# Substitutions in a minibinder against a PRD domain-containing protein

The target was a PRD domain-containing protein from Bacillota.

Target sequence: MIQEKLTVLKTANVIDEAVYQYMQEVLSVLETKELVEKSEVFMTHLAMATARQQKGESVGALDALIVEQMKAETQYEEAVAIWHELAALAPVTFHEDELAYLYLHLCTMLAED

Starting binder sequence: MSEARRRRAERKARRLAEAIERARQQPVGPFAGAILGFGRRRARVIGEDLSPEEREALEELVRRYERYIEEQLAQ

Predicted complex (target, then binder):
Amino acid sequence: MIQEKLTVLKTANVIDEAVYQYMQEVLSVLETKELVEKSEVFMTHLAMATARQQKGESVGALDALIVEQMKAETQYEEAVAIWHELAALAPVTFHEDELAYLYLHLCTMLAED
Amino acid sequence: MSEARRRRAERKARRLAEAIERARQQPVGPFAGAILGFGRRRARVIGEDLSPEEREALEELVRRYERYIEEQLAQ
């Protein structure tokens, strides 16, 4: 269950209280969209990405051809719309290289019907 | 299936193959699993409009990337 995973990450100091609370707010938004059951992988990634932003850590850019094909997926616009809601709640600003992977995970979550 | 639809699928398959091959040329990073998941999903969708032989070739490319990840993580 995702709540148990978030507790483990916090207890292990992988995420701090601010990130943990952000994850709770994200779960509330996903619940209104009926996406919580599919969200474990995305939530884990988001927790790690948020923690990286807090520490000023960077990630390598996603291959441009993957970005191009991801943008052509039918679920891409929905992924962006969801992300705009989640970003408004975030305790950090996300670098564009992180956003590409976040969109990739959101697209995967939305494609899992 | 229209000829235009097949040509679009072939272009998408070529671009996906190129992206996966580029990913295979890099050290395995923390996002290799996400890239593999994307590759599997795109290959399935694109493959619906490909010949059986082309579909199998695309799927095999994705499986080779999966094996590459596994080999790298075992080192």

Every structure and every effect on binding described here was computed, not measured in an experiment.

1. The first mutant carried Arg41→Tyr in the binder's second helix. The arginine formed a salt bridge with the target's Glu73, hydrogen-bonded to Thr108, and rested against both of these and Cys107. Predicted affinity decreased sharply, leaving the starting design as the current lead. No reliable bound structure emerged, but tyrosine has no positive charge to offer Glu73, so losing the salt bridge was a likely cause.

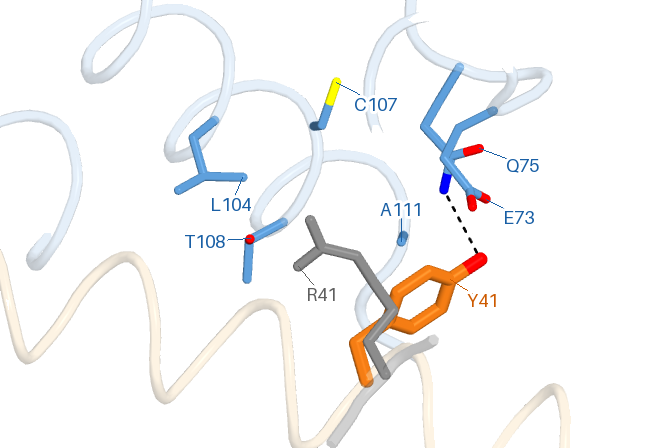
Arg41→Tyr near the target's Glu73, Cys107 and Thr108, with the old side chain in gray, the new one in orange and target residues in blue. Throughout, dashed lines are the polar contacts of just the one model drawn; a bond that most other predictions lack is treated as absent in the text.

2. Phe31→Gln changed a binder loop residue whose ring lay against the target's His45, Val59 and Tyr101. The result was a large decrease in predicted affinity, and the binder could not be placed with confidence. A flexible, polar glutamine probably made a poor replacement for a broad, nonpolar ring among these aromatic and hydrophobic neighbors.

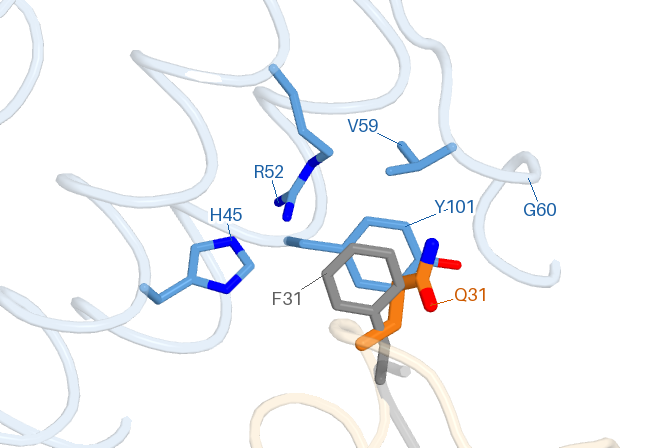
Phe31→Gln with the target's His45, Val59 and Tyr101.

3. Leu16, in the binder's first helix, only grazed the target's Gln69. With Leu16→Lys, predicted affinity decreased steeply and the binding mode became uncertain. So light a contact does not explain the loss, although the leucine may have helped hold the binder's own helices together, a job that suits a charged residue poorly.

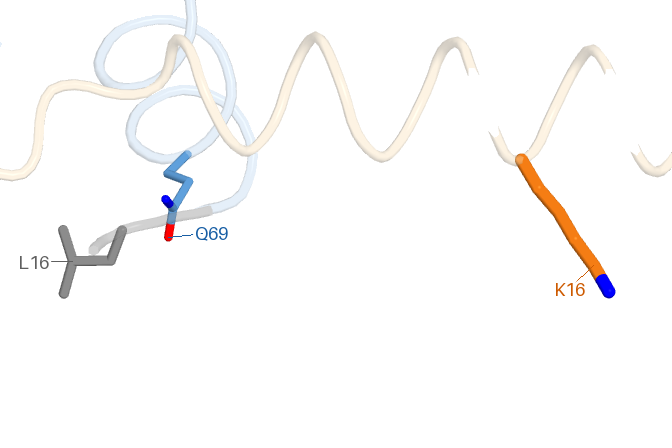
Leu16→Lys overlaid on the current lead's pose, beside the target's Gln69.

4. Arg22→Leu replaced a first-helix residue that paired with the target's Asp63 through a salt bridge and leaned on Leu65. This mutant had much lower predicted affinity and no dependable docking position. Leucine could in principle keep a nonpolar contact with Leu65, which points to the missing charge pair as the likelier problem.

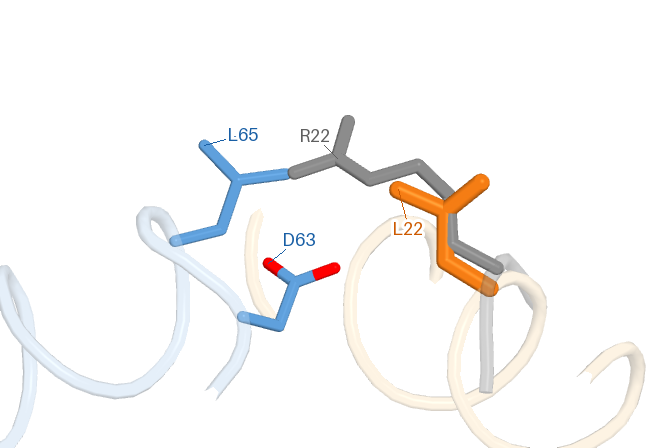
Arg22→Leu next to the target's Asp63 and Leu65.

5. In the second helix, Phe38→Val altered a side chain surrounded by the target's Ile66, Gln69, Met70, Glu73 and Leu104. Predicted affinity decreased greatly, and the modelled complex was too uncertain to interpret. Valine may have been too short to reach across this patch, and its branching next to the backbone is also unfavorable in a helix.

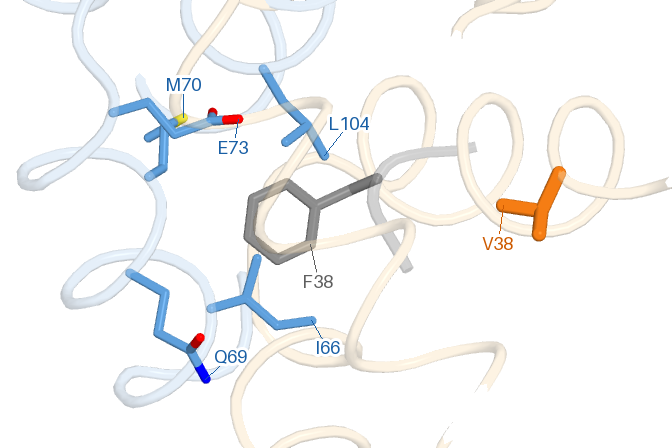
Phe38→Val overlaid on the current lead's pose, among the target's Ile66, Gln69, Met70, Glu73 and Leu104.

6. The binder's Glu18 lay against the target's Leu65, and Glu18→Leu made this first-helix position hydrophobic. A large decrease in predicted affinity followed, with no trustworthy pose. The contact alone does not account for that, since two leucines usually pack well together. Perhaps the glutamate also steadied the nearby binder arginines at positions 15 and 22.

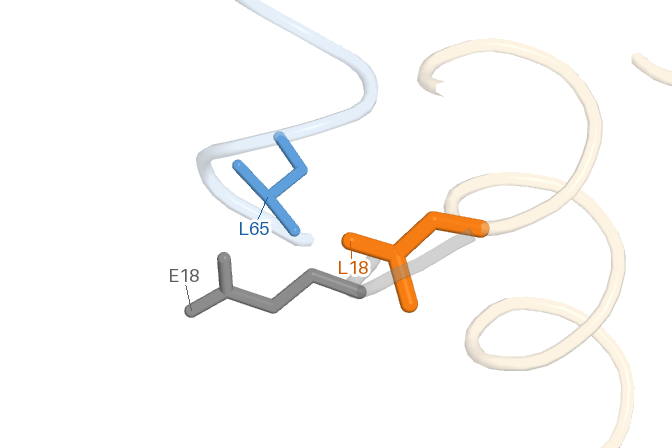
Glu18→Leu beside the target's Leu65.

7. Leu16→Gln put a neutral, polar side chain where the binder's leucine had brushed the target's Gln69. Predicted affinity fell far below that of the current lead, and the binder's placement was unresolved. Because glutamine fared badly without carrying a charge, the loss of hydrophobic character seemed the best explanation for both it and lysine.

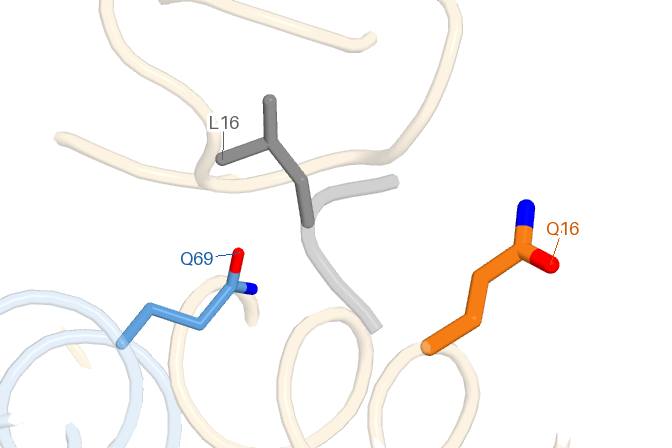
Leu16→Gln superimposed on the current lead's pose, with the target's Gln69.

8. Arg41→Ala trimmed to a methyl group the binder side chain that reached the target's Glu73, Cys107 and Thr108. The substitution decreased predicted affinity heavily and left no convincing complex. Alanine is unlikely to clash with anything, so the shared problem with tyrosine was probably the absence of arginine's charge and reach.

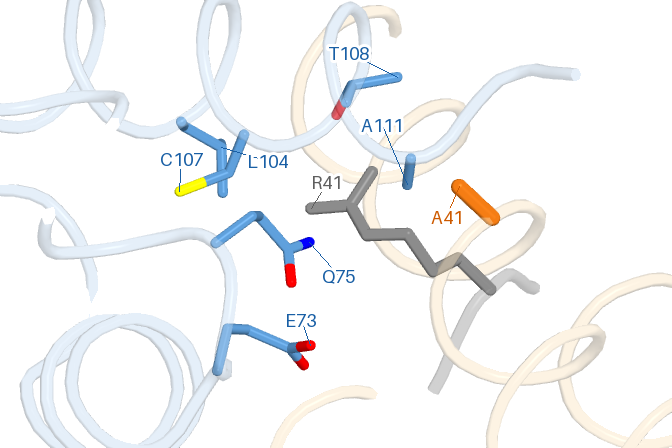
Arg41→Ala with the target's Glu73, Cys107, Thr108 and Ala111.

9. Farther along the second helix, Ile46→Arg changed a residue that made only glancing contact with the target's Gln69. Predicted affinity decreased by a wide margin. The pose was unreliable, and the original contact offers little explanation. Isoleucine may have supported the binder's fold, or another positive charge may have been unwelcome on an arginine-rich helix.

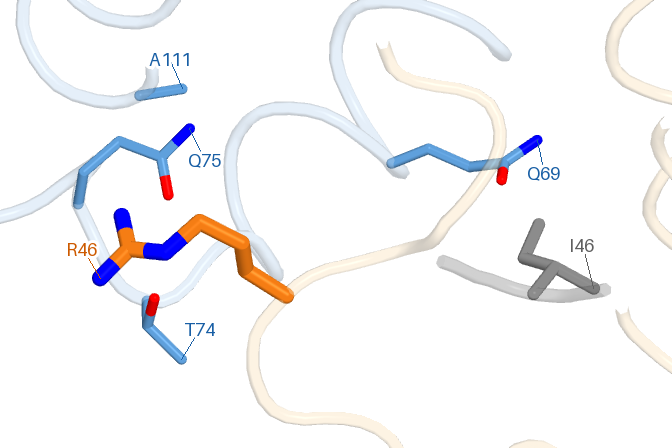
Ile46→Arg overlaid on the current lead's pose, near the target's Gln69, Thr74, Gln75 and Ala111.

10. Leu16→Asp introduced a short, acidic side chain at the first-helix position that skimmed the target's Gln69. There was a steep decrease in predicted affinity, without a well-defined bound arrangement. Positive, neutral and negative polar residues had now all fared badly here, which strengthened the inference that the position needed a nonpolar side chain.

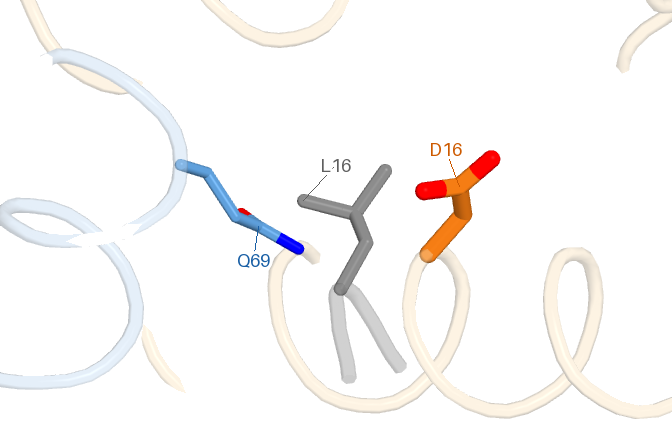
Leu16→Asp next to the target's Gln69.

11. Ala19→Leu enlarged a first-helix residue whose methyl group nestled against the target's Leu65 and Ile66. Predicted affinity decreased strongly, so the starting design remained the current lead. The new contacts could not be read with confidence. Although leucine matches the chemistry of these neighbors, there was probably too little room for it where the two helices met.

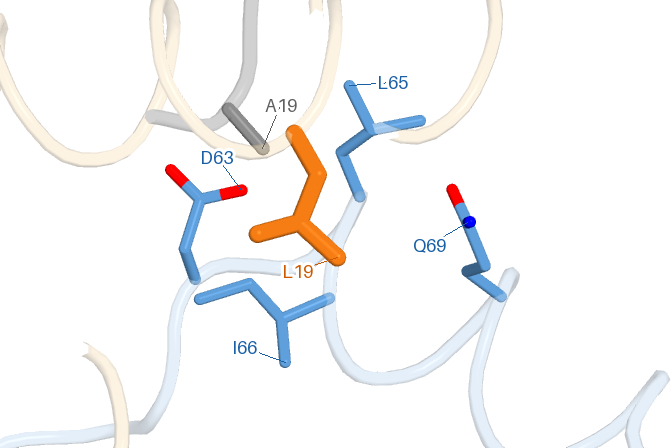
Ala19→Leu among the target's Asp63, Leu65, Ile66 and Gln69.

12. Phe38→Leu exchanged the binder ring that touched the target's Ile66, Gln69, Met70, Glu73 and Leu104 for a medium-sized aliphatic group. Predicted affinity increased greatly, and this mutant became the current lead. Leu38 kept all of those partners except Ile66. Elsewhere, the binder's Leu16 settled against Gln69, its Phe31 traded Val59 for His105, and its Arg41 gained Ala111 while losing both the hydrogen bond and the packing with Thr108. Leucine plausibly let the surfaces fit together better than the rigid ring did, while retaining the reach that valine lacked.

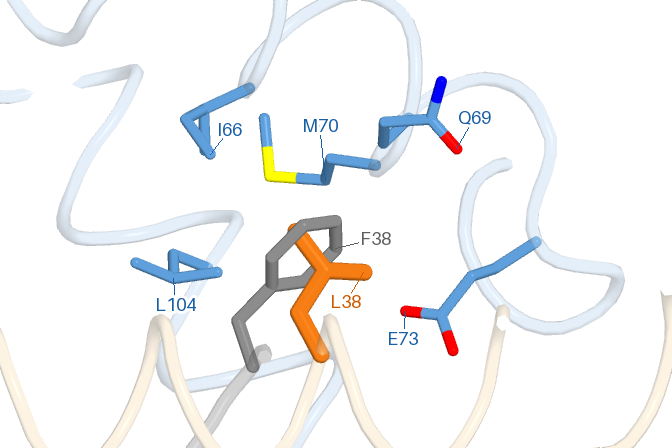
Phe38→Leu with the target's Ile66, Gln69, Met70, Glu73 and Leu104.

13. With Leu38 carried forward, Glu18→Phe placed an aromatic ring at the binder position adjoining the target's Leu65. Against the current lead, predicted affinity decreased sharply, and no clear binding mode was found. Two hydrophobic replacements had now done poorly, suggesting that glutamate's charge or polarity mattered more than extra nonpolar surface.

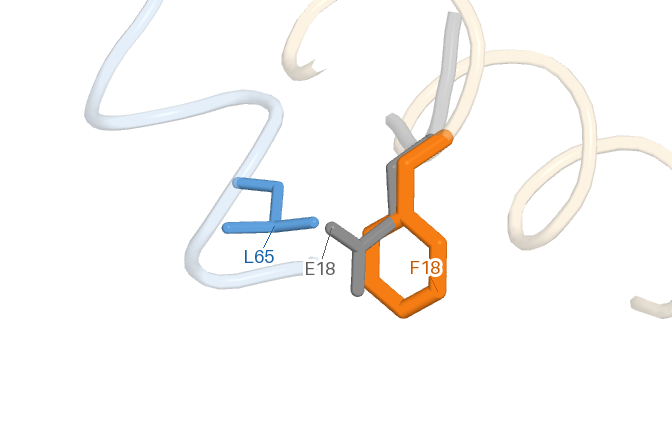
Glu18→Phe laid onto the current lead's pose, beside the target's Leu65.

14. Phe31→His gave the binder's loop a smaller, more polar ring where phenylalanine now touched the target's His45, Tyr101 and His105. The decrease in predicted affinity was large. His31 stayed against Tyr101 and hydrogen-bonded to His105, but it lost His45, and the binder's Glu18 and Arg22 both lost their packing with the target's Leu65. The hydrogen bond apparently could not make up for the reduced packing.

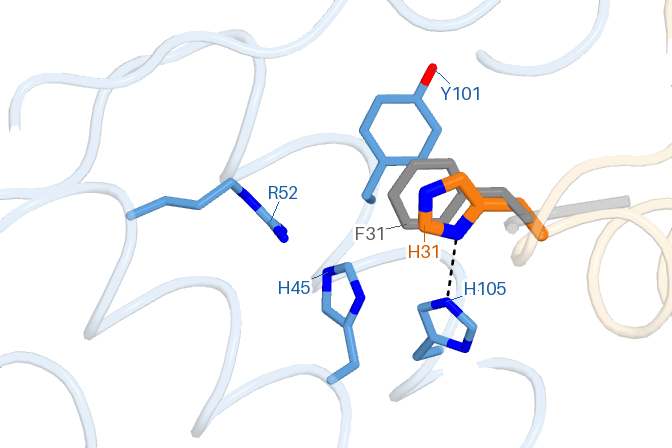
Phe31→His among the target's His45, Arg52, Tyr101 and His105.

15. Leu38→Lys brought a positive charge to the binder position contacting the target's Gln69, Met70, Glu73 and Leu104. Predicted affinity decreased drastically, and the complex could not be modelled reliably. Even with Glu73 nearby, the cost of burying a charged amine beside Met70 and Leu104 probably outweighed any attraction.

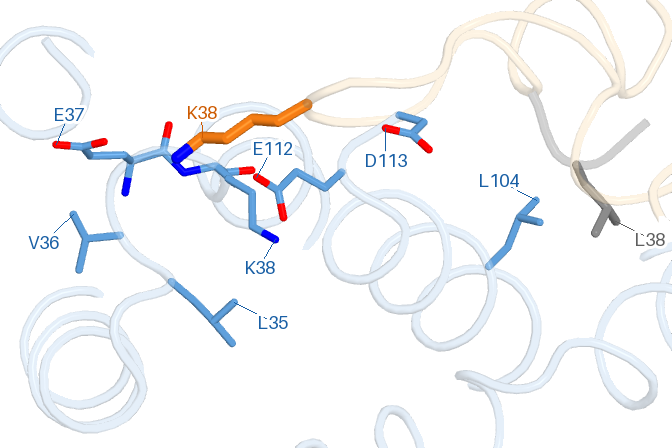
The binder's Leu38→Lys overlaid on the current lead's pose, with target residues including Leu104, Glu112 and Asp113.

16. In the current lead, the binder's Arg41 made a salt bridge to the target's Glu73 and touched Ala111. Arg41→His produced a major decrease in predicted affinity and left the pose in doubt. Histidine is shorter and mostly uncharged at neutral pH, so, like tyrosine and alanine, it presumably could not sustain the salt bridge.

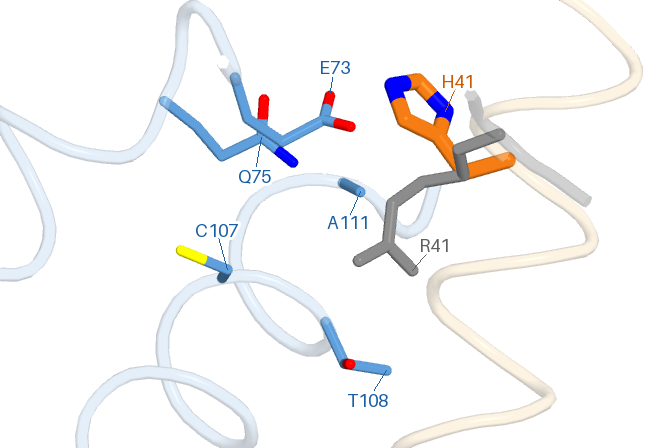
Arg41→His near the target's Glu73, Thr108 and Ala111.

17. Gly39→Phe added a large side chain at a second-helix position that had no consistent contact with the target. Predicted affinity increased, and the mutant, which also carried Leu38, took over as the current lead. The new ring rested on the target's Ile66, the residue that position 38 had stopped touching when it became leucine. Covering that hydrophobic surface likely helped, and replacing a flexible glycine may also have steadied the helix.

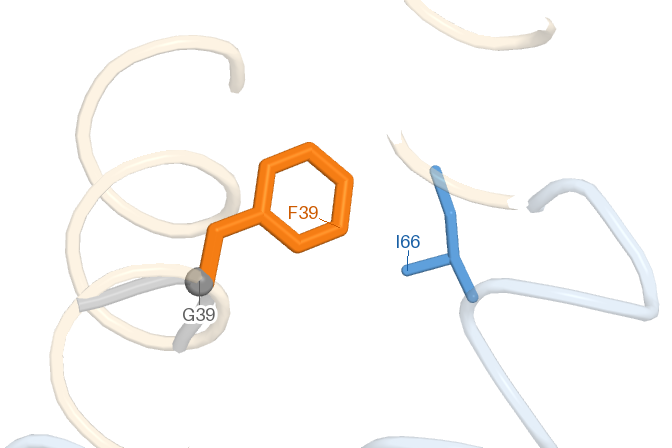
Gly39→Phe beside the target's Ile66.

18. Arg15→His replaced the first-helix arginine that formed a salt bridge with the target's Glu68. Predicted affinity was essentially unchanged, and the substitution was not carried forward. His15 made only faint contact with Glu68 and Gln69. This salt bridge therefore seemed to contribute little, perhaps because it was more exposed to water, which weakens charge pairs.

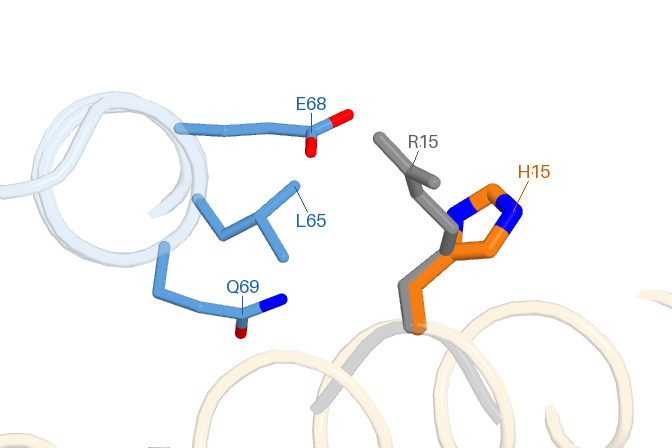
Arg15→His with the target's Leu65, Glu68 and Gln69.

The best design overall was mutant 17, which carried Phe38→Leu + Gly39→Phe and had far higher predicted affinity than the starting binder, with a confidently modelled interface.

Final binder sequence: MSEARRRRAERKARRLAEAIERARQQPVGPFAGAILGLFRRRARVIGEDLSPEEREALEELVRRYERYIEEQLAQ

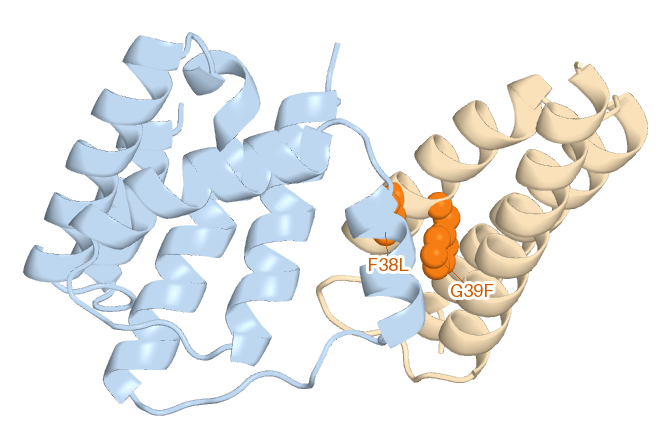
The whole final complex, with the target in pale blue, the binder in pale orange and the side chains from Phe38→Leu + Gly39→Phe as orange spheres.

For this target, the predictions favored a hydrophobic center built from side chains of well-matched size. Binder position 38 did best with leucine against the target's Met70 and Leu104, ahead of phenylalanine, valine or lysine. Position 39 benefited from phenylalanine on the target's Ile66, while position 19 did better as a small alanine beside Leu65. In the binder's loop, Phe31 suited the target's His45, Tyr101 and His105 better than either polar replacement. The binder's Ala34, Ile35 and Arg42 also made contacts, but were never varied.

Around that center, the predictions favored keeping the binder's Arg22 and Arg41 opposite the target's Asp63 and Glu73, whereas Arg15 could give way to histidine. The changes to avoid were removing either of those two salt bridges, making the binder's Glu18 hydrophobic, and putting polar or charged residues in place of its Leu16 or Ile46, both of which mattered to predicted affinity even when they hardly reached the target.